We began with an antibody Fv modelled against a Roadblock/LC7 domain-containing protein from Rhodobacterales.

The target: MDITGRLHSLRETTPGCALVAFGDLSTQLVLRSSAAVQVRQEFLDQLCAQAEHGFCLQDALAGWNTPRGEGSAEVIVVTPQETRIYIRRPGAAQDTACDAILCVCDTESSARTLISPAMTLLHDLSEGA

The starting design: VH: QVQLVQSGAEVKKPGASVKVSCKASGYTFTNHNIHWVRQAPGQGLEWMGYINPNDGDTNYHQNFKDRVTMTRDTSISTAYMELSRLRSDDTAVYYCARNVIGNSSRLIFDPWGQGTTVTVSS VL: DIVMSQSPSSLSASVGDRVTITCKSSQSFLYSGGSRNYVAWYQQKPGKSPKLLIYWSHFFGSGVPDRFSGSGSGTDFTLTISSLQPEDFATYYCQQTSNPATFGQGTKLEIK

Folding the sequences together gives this model.
Amino acid sequence: MDITGRLHSLRETTPGCALVAFGDLSTQLVLRSSAAVQVRQEFLDQLCAQAEHGFCLQDALAGWNTPRGEGSAEVIVVTPQETRIYIRRPGAAQDTACDAILCVCDTESSARTLISPAMTLLHDLSEGA
Amino acid sequence: QVQLVQSGAEVKKPGASVKVSCKASGYTFTNHNIHWVRQAPGQGLEWMGYINPNDGDTNYHQNFKDRVTMTRDTSISTAYMELSRLRSDDTAVYYCARNVIGNSSRLIFDPWGQGTTVTVSS
Amino acid sequence: DIVMSQSPSSLSASVGDRVTITCKSSQSFLYSGGSRNYVAWYQQKPGKSPKLLIYWSHFFGSGVPDRFSGSGSGTDFTLTISSLQPEDFATYYCQQTSNPATFGQGTKLEIK
């Protein structure tokens, strides 16, 4: 199973998607990525740090409003330049619970189309490792 | 390496037509729109339109809509731009360029072809 | 069409200088809740085709050195070269990236 090839296919089939990366929230490191135009590792690390902080914020808010804390599956960030989406599998096995797909898109609607296929990719990676 | 290679220079008389080719290599041709941009001598860049090589769908700038035809041949990974009823102010370098983000509505170009000089003179 | 106005039209500078080129759009690039920055920058050397430098602030064309950076929002956009090098002699174009694409008039950068 070629992670980089899967990331490339996901980006190429998603209109308006400039970046798809696979990262580890616990270390805040991007392990693999596919980009339409080069990005630097510093940017990728910033994305993974943002994803971790965003999930932490959402989990904290959900715990206040939900009797049983159940982690959220996505974080969406809208900036003046782009829409970013960070996707994880809440409740995944402990060894893959920190796996995330990090994407940069032109619109929120493009970004939301990535949720289902990113979940499938995360599932497949947890089964093939 | 992703590459766009264009056909050679053309000299035409007013009223004629020119057809410029753009051969793509190093990527999946049907996944990226091909755009055409021209540059008159000493002038800036002027976007003319694009073709989606997957389905052949085109989008032309209003200034060229009556005179330009963009086509492609997926079997040889080649896009074409034909400009008819040429005038002296059509003298320019014509570039093809790949939308680096694929078939996206965001228009960002990488790479560009080497350019094709079209000279229109009587 | 959205008009992109570059300044300066030409500029002469020394190796090591910090250079800033500005680009203004005739309209803000609006998204439902605010402005969106849809600008790319290209370098064109004499007799060559344009080369993508930067899309936004964090996507860089192949081989583009760290001294190039882009910023801006709303209608105002900048390209900065932090320490000018002899190979940076070229004309620079901004481009708004919506349909139809439009380019600034260009800024010719000459090295003293």

Every structure and outcome here was predicted by computer, and none was tested experimentally. Numbering is sequential along each chain.

The light chain's second binding loop lay across a largely hydrophobic patch that included target Ala18, Val37, Val39, Phe43 and Val104. The heavy chain's third loop reached target Gly16 to Ala18 and Asp106, while light-chain Asp66, in the framework, formed a salt bridge with target Arg40. This design was our first baseline, and each swap was compared with the baseline of the moment.

## Trial 1: Heavy-chain 105

The first swap was heavy-chain serine 105 to arginine. The serine only grazed target Asp106. The ranking hardly moved, and the baseline stayed. Arginine made a backbone hydrogen bond to that aspartate, but added contact brought no evident benefit.

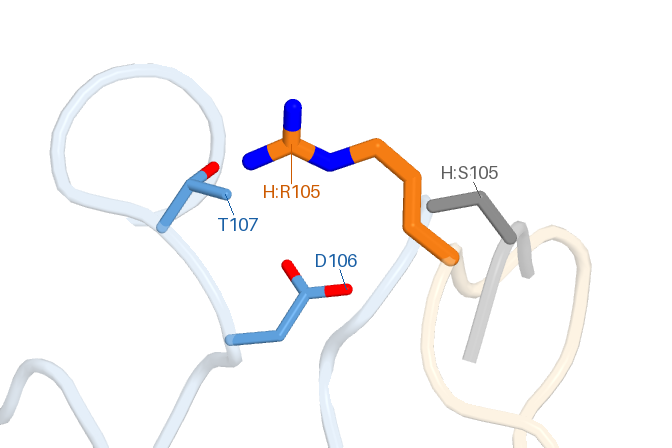
Heavy-chain serine 105 to arginine near target Asp106 and Thr107, with the old side chain gray, the new one orange and target residues blue. In every panel, a dashed line is a polar contact in that particular model; the text follows the consensus of the predictions, so the two can differ.

## Trial 2: Light-chain 59

Next came light-chain phenylalanine 59 to isoleucine. The ring rested against target Ala18, Val37, Val39 and Val104. The variant ranked far worse and was dropped. It could not be placed reliably on the target, suggesting that a smaller, branched hydrophobe could not cover this patch.

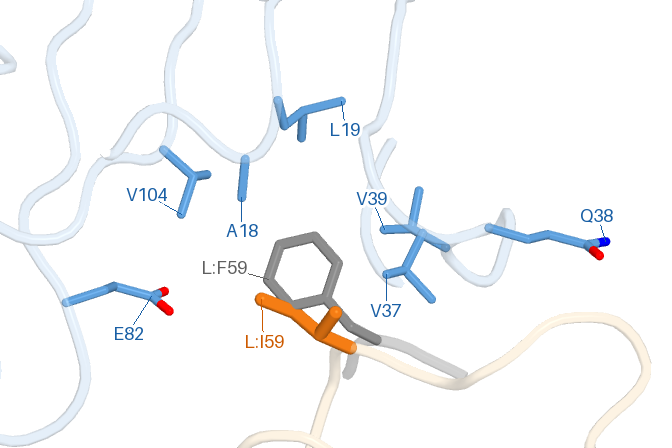
Light-chain phenylalanine 59 to isoleucine, with target Ala18, Val37, Val39 and Val104.

## Trial 3: Light-chain 59

Light-chain phenylalanine 59 to proline replaced the same ring on the same patch. The predicted effect was strongly negative, so phenylalanine stayed. No dependable binding arrangement emerged. Proline probably gave up hydrophobic coverage and may also have distorted the loop.

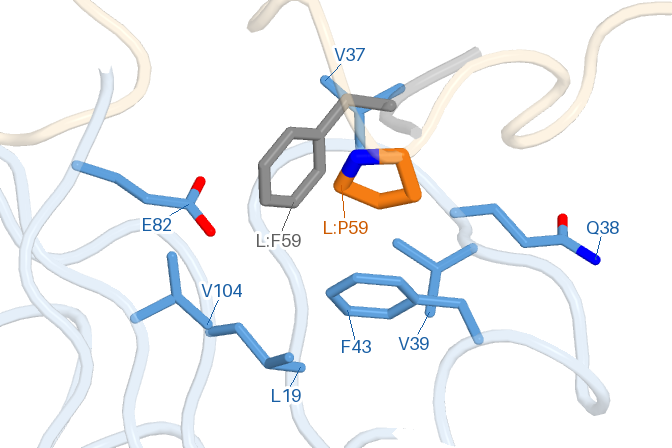
Light-chain phenylalanine 59 to proline, with target Val37, Val39, Phe43 and Val104.

## Trial 4: Light-chain 36

Light-chain arginine 36 to histidine changed a residue that touched target Pro80 and hydrogen-bonded to the backbone of target Asp106. It ranked about level and was not kept. Histidine lay against target Gln81 and Glu82 and hydrogen-bonded to Thr79, Glu82 and Thr83, apparently an even trade.

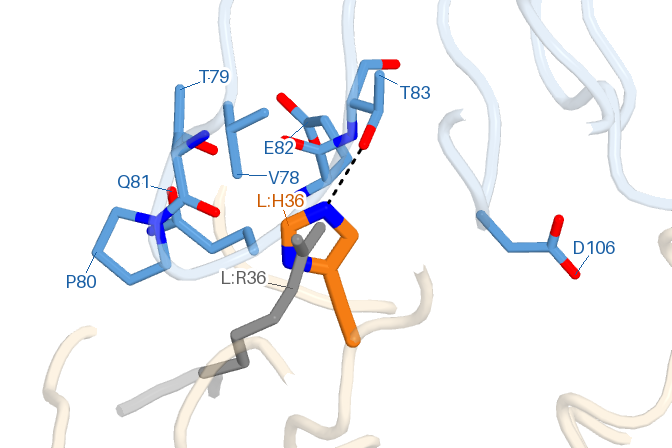
Light-chain arginine 36 to histidine near target Val78 to Thr83 and Asp106, with the old binder overlaid on the new pose.

## Trial 5: Light-chain 36

The same partner of target Pro80 and Asp106 was replaced in light-chain arginine 36 to proline. This underperformed in silico and was set aside. Proline made no lasting contact, and light-chain Leu52 lost touch with target Val37. Proline's rigidity, or its inability to donate a hydrogen bond, may have been responsible.

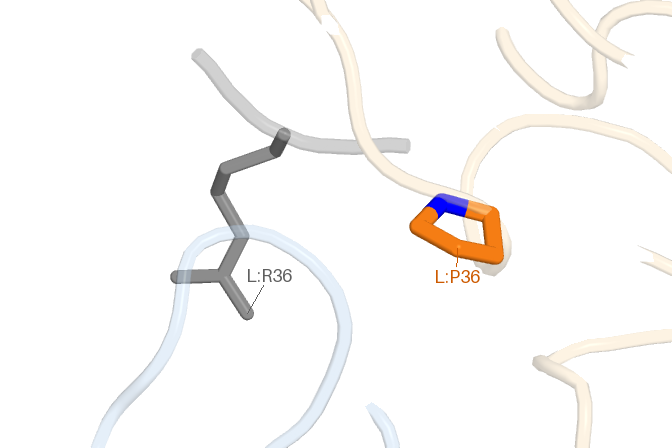
Light-chain arginine 36 to proline, with the old binder overlaid on the new pose and no target residue near enough to draw.

## Trial 6: Light-chain 58

Then came light-chain histidine 58 to arginine. Histidine leaned on target Phe43 and hydrogen-bonded to target Glu82. The design ranked far worse and was discarded, with no trustworthy pose to inspect. Arginine can pair with glutamate, but its long chain perhaps fitted poorly where a compact ring had sat.

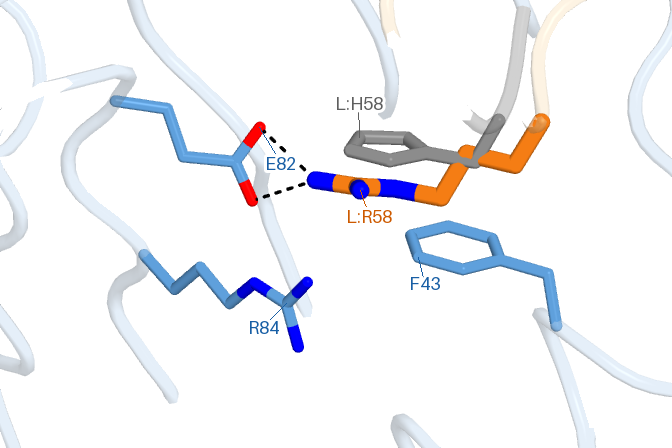
Light-chain histidine 58 to arginine, with target Phe43, Glu82 and Arg84.

## Trial 7: Light-chain 58

Light-chain histidine 58 to leucine altered that same contact with target Phe43 and Glu82. It underperformed severely in silico, leaving histidine in place. The pose was again uncertain. Since neither charge nor hydrophobicity sufficed, the site probably favored a ring that could also hydrogen-bond.

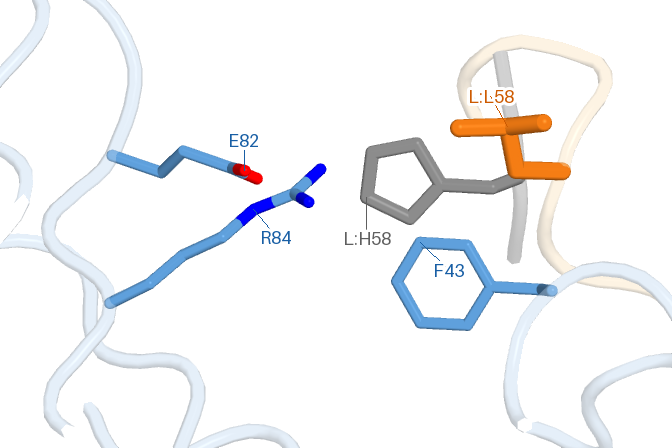
Light-chain histidine 58 to leucine, with target Phe43, Glu82 and Arg84.

## Trial 8: Light-chain 60

In light-chain phenylalanine 60 to methionine, the original ring lay against target Arg40, while its backbone hydrogen-bonded to that of target Gln38. The predicted effect was negative, and the baseline held. Methionine kept the backbone bond but packed against Gln38 instead, and neighboring contacts shifted, loosening around target Val37. Losing a flat ring against arginine plausibly mattered.

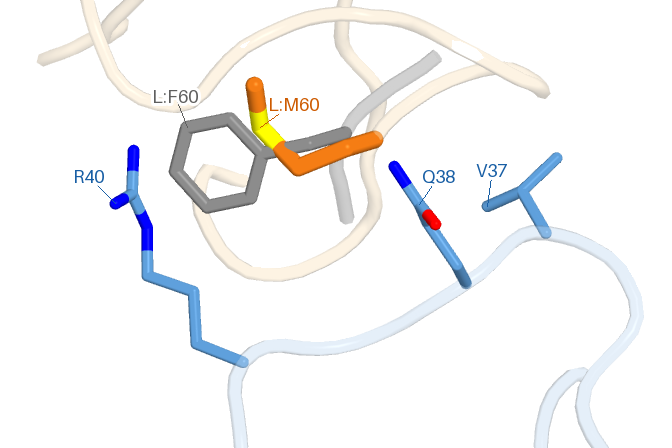
Light-chain phenylalanine 60 to methionine, with target Val37, Gln38 and Arg40.

## Trial 9: Heavy-chain 102

Heavy-chain glycine 102 to phenylalanine changed a position with no consistent target contact. It ranked better and became the baseline. The ring spread over target Glu12, Thr13, Thr14 and Pro15, its backbone hydrogen-bonded to that of target Gly16, and heavy-chain Asn103 met target Pro15. Covering more of this surface likely supplied the gain.

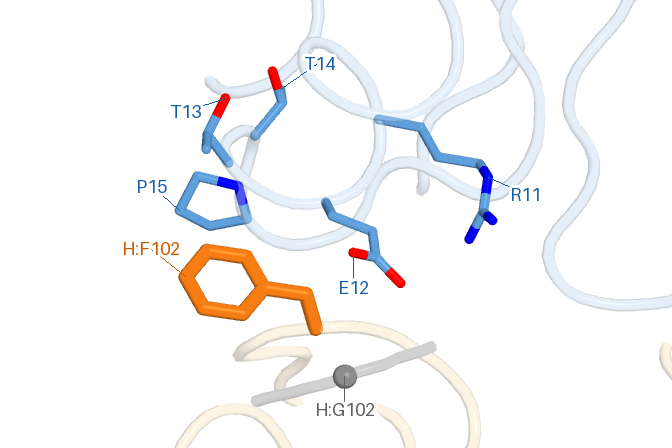
Heavy-chain glycine 102 to phenylalanine, with target Arg11 to Pro15.

## Trial 10: Light-chain 31

Light-chain tyrosine 31 to serine also involved a residue without a stable target partner. The predicted effect was neutral, and tyrosine remained. Serine found no partner either, suggesting that this position contributed little.

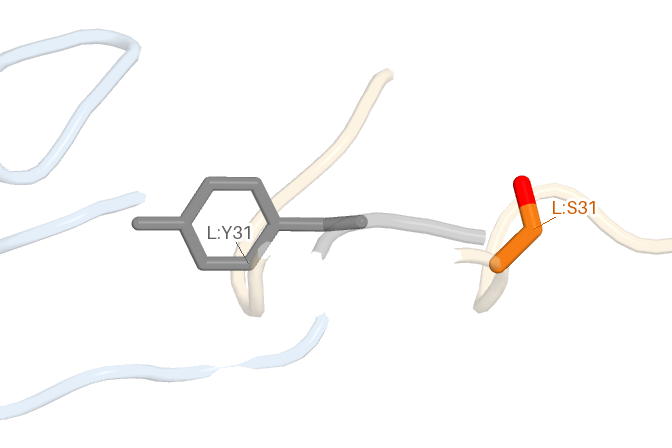
Light-chain tyrosine 31 to serine, with the old binder overlaid on the new pose and no target residue within drawing range.

## Trial 11: Light-chain 60

Light-chain phenylalanine 60 to glutamate brought us back to the residue contacting target Gln38 and Arg40. The variant ranked worse and was dropped. Yet glutamate kept both contacts and added a salt bridge to the arginine. Perhaps that pairing could not repay the cost of shedding water and losing the aromatic face.

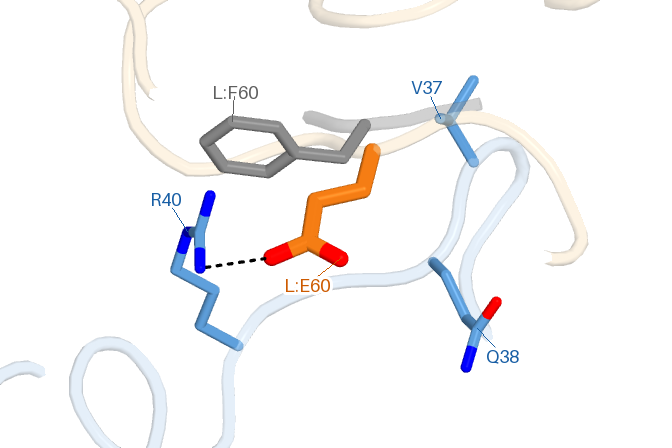
Light-chain phenylalanine 60 to glutamate, with target Val37, Gln38 and Arg40.

## Trial 12: Heavy-chain 103

The next swap was heavy-chain asparagine 103 to serine, where asparagine touched target Pro15. It performed much like the baseline in silico and was not adopted. Serine touched the same proline, so the amide seemed dispensable.

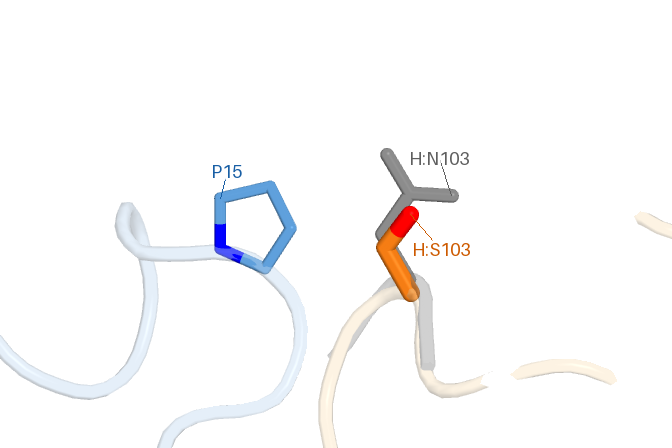
Heavy-chain asparagine 103 to serine, with target Pro15.

## Trial 13: Heavy-chain 106

Heavy-chain arginine 106 to histidine replaced a residue that pressed against target Asp106 and hydrogen-bonded to its backbone. With the ranking essentially unchanged, arginine stayed. Histidine preserved the packing without the bond, which implied that the bond was worth little.

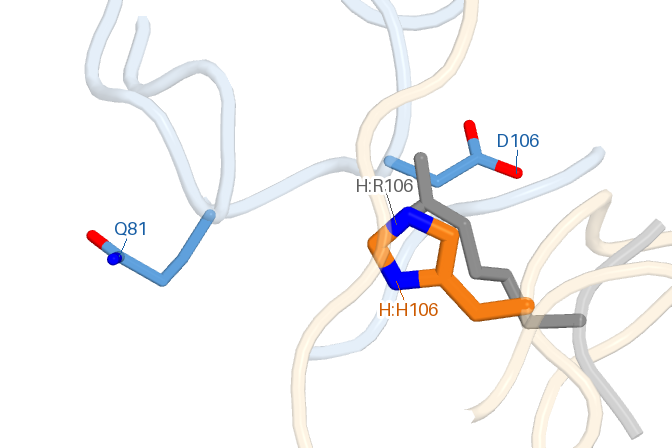
Heavy-chain arginine 106 to histidine, with target Gln81 and Asp106.

## Trial 14: Light-chain 33

Light-chain glycine 33 to aspartate followed. The glycine had no persistent contact with the target. This swap outperformed the baseline in silico and was carried forward. Aspartate reached target Thr107, and either that contact or a less flexible loop could explain the improvement.

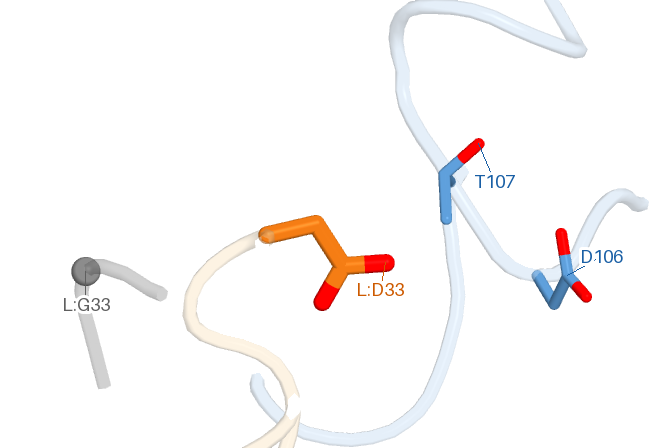
Light-chain glycine 33 to aspartate near target Asp106 and Thr107, with the old binder overlaid on the new pose.

## Trial 15: Light-chain 36

Here the swap was light-chain arginine 36 to serine. By now, the arginine's backbone hydrogen-bonded to that of target Pro80. The two designs ranked alike, and the baseline stood. Serine retained the bond and nestled against the proline, while light-chain Tyr38 gained hydrogen bonds to target Gln81 and Glu82. The long, charged side chain appeared unnecessary.

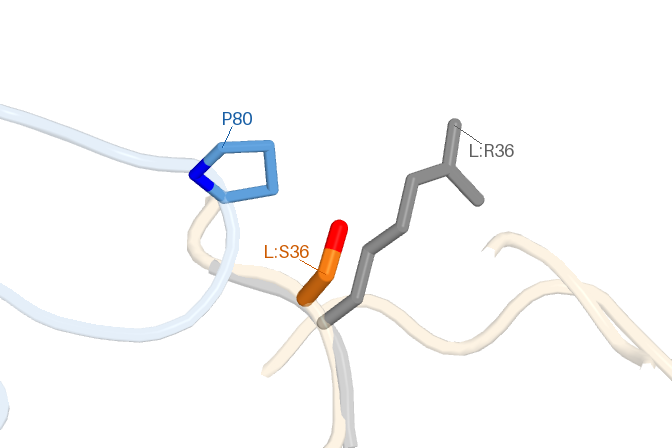
Light-chain arginine 36 to serine, with target Pro80.

## Trial 16: Heavy-chain 101

Heavy-chain isoleucine 101 to histidine changed the residue lying on target Gly16, Cys17 and Ala18. The predicted effect was positive, and the swap was kept. Histidine touched the same residues, so its own contacts did not explain the gain. Nearby, light-chain Tyr55 reached target Val37 and light-chain Trp56 reached target Ala18 and Val104, while some heavy-chain contacts fell away. The light chain may have settled more closely onto the hydrophobic patch.

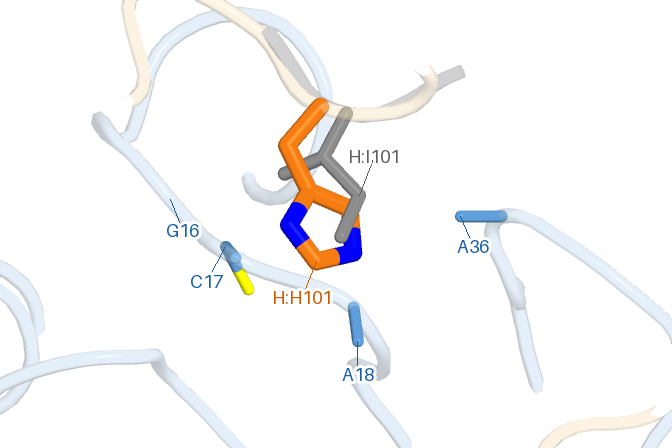
Heavy-chain isoleucine 101 to histidine, with target Gly16, Cys17, Ala18 and Ala36.

## What the predictions favored

The best design combined heavy-chain glycine 102 to phenylalanine, light-chain glycine 33 to aspartate and heavy-chain isoleucine 101 to histidine. It ranked far better than the start, with a confidently predicted interface.

Its sequence: VH: QVQLVQSGAEVKKPGASVKVSCKASGYTFTNHNIHWVRQAPGQGLEWMGYINPNDGDTNYHQNFKDRVTMTRDTSISTAYMELSRLRSDDTAVYYCARNVHFNSSRLIFDPWGQGTTVTVSS VL: DIVMSQSPSSLSASVGDRVTITCKSSQSFLYSDGSRNYVAWYQQKPGKSPKLLIYWSHFFGSGVPDRFSGSGSGTDFTLTISSLQPEDFATYYCQQTSNPATFGQGTKLEIK

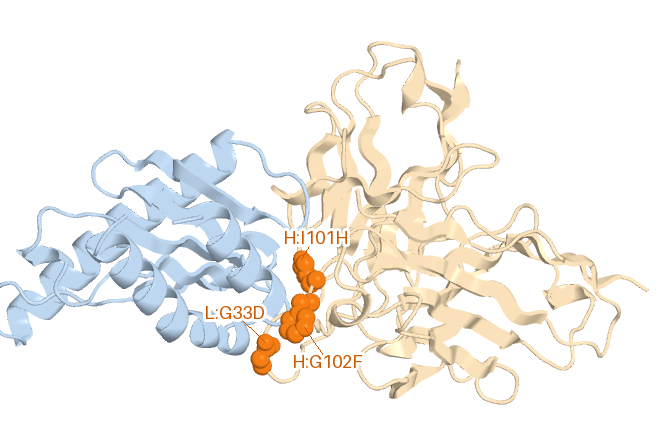
The whole final complex, with the target pale blue, the binder pale orange and side chains that differ from the start as orange spheres.

Above all, the predictions favored rings in the light chain's second loop: light-chain Phe59 on the target's hydrophobic patch, light-chain His58 beside target Phe43, and light-chain Phe60 against target Arg40. Light-chain Trp56 and Asp66 also sat in the interface, though neither was varied. Around that core, the preferred residues were histidine at heavy-chain 101, phenylalanine at heavy-chain 102 to cover target Glu12 to Pro15, and aspartate at light-chain 33 beside target Thr107.

Heavy-chain 103, 105 and 106 and light-chain 31 and 36 tolerated the polar alternatives tried, and extra hydrogen bonds alone did not ensure a better ranking. The predictions argued against proline at light-chain 36 and against trading the rings at light-chain 58 to 60 for non-aromatic side chains, even ones with a complementary charge.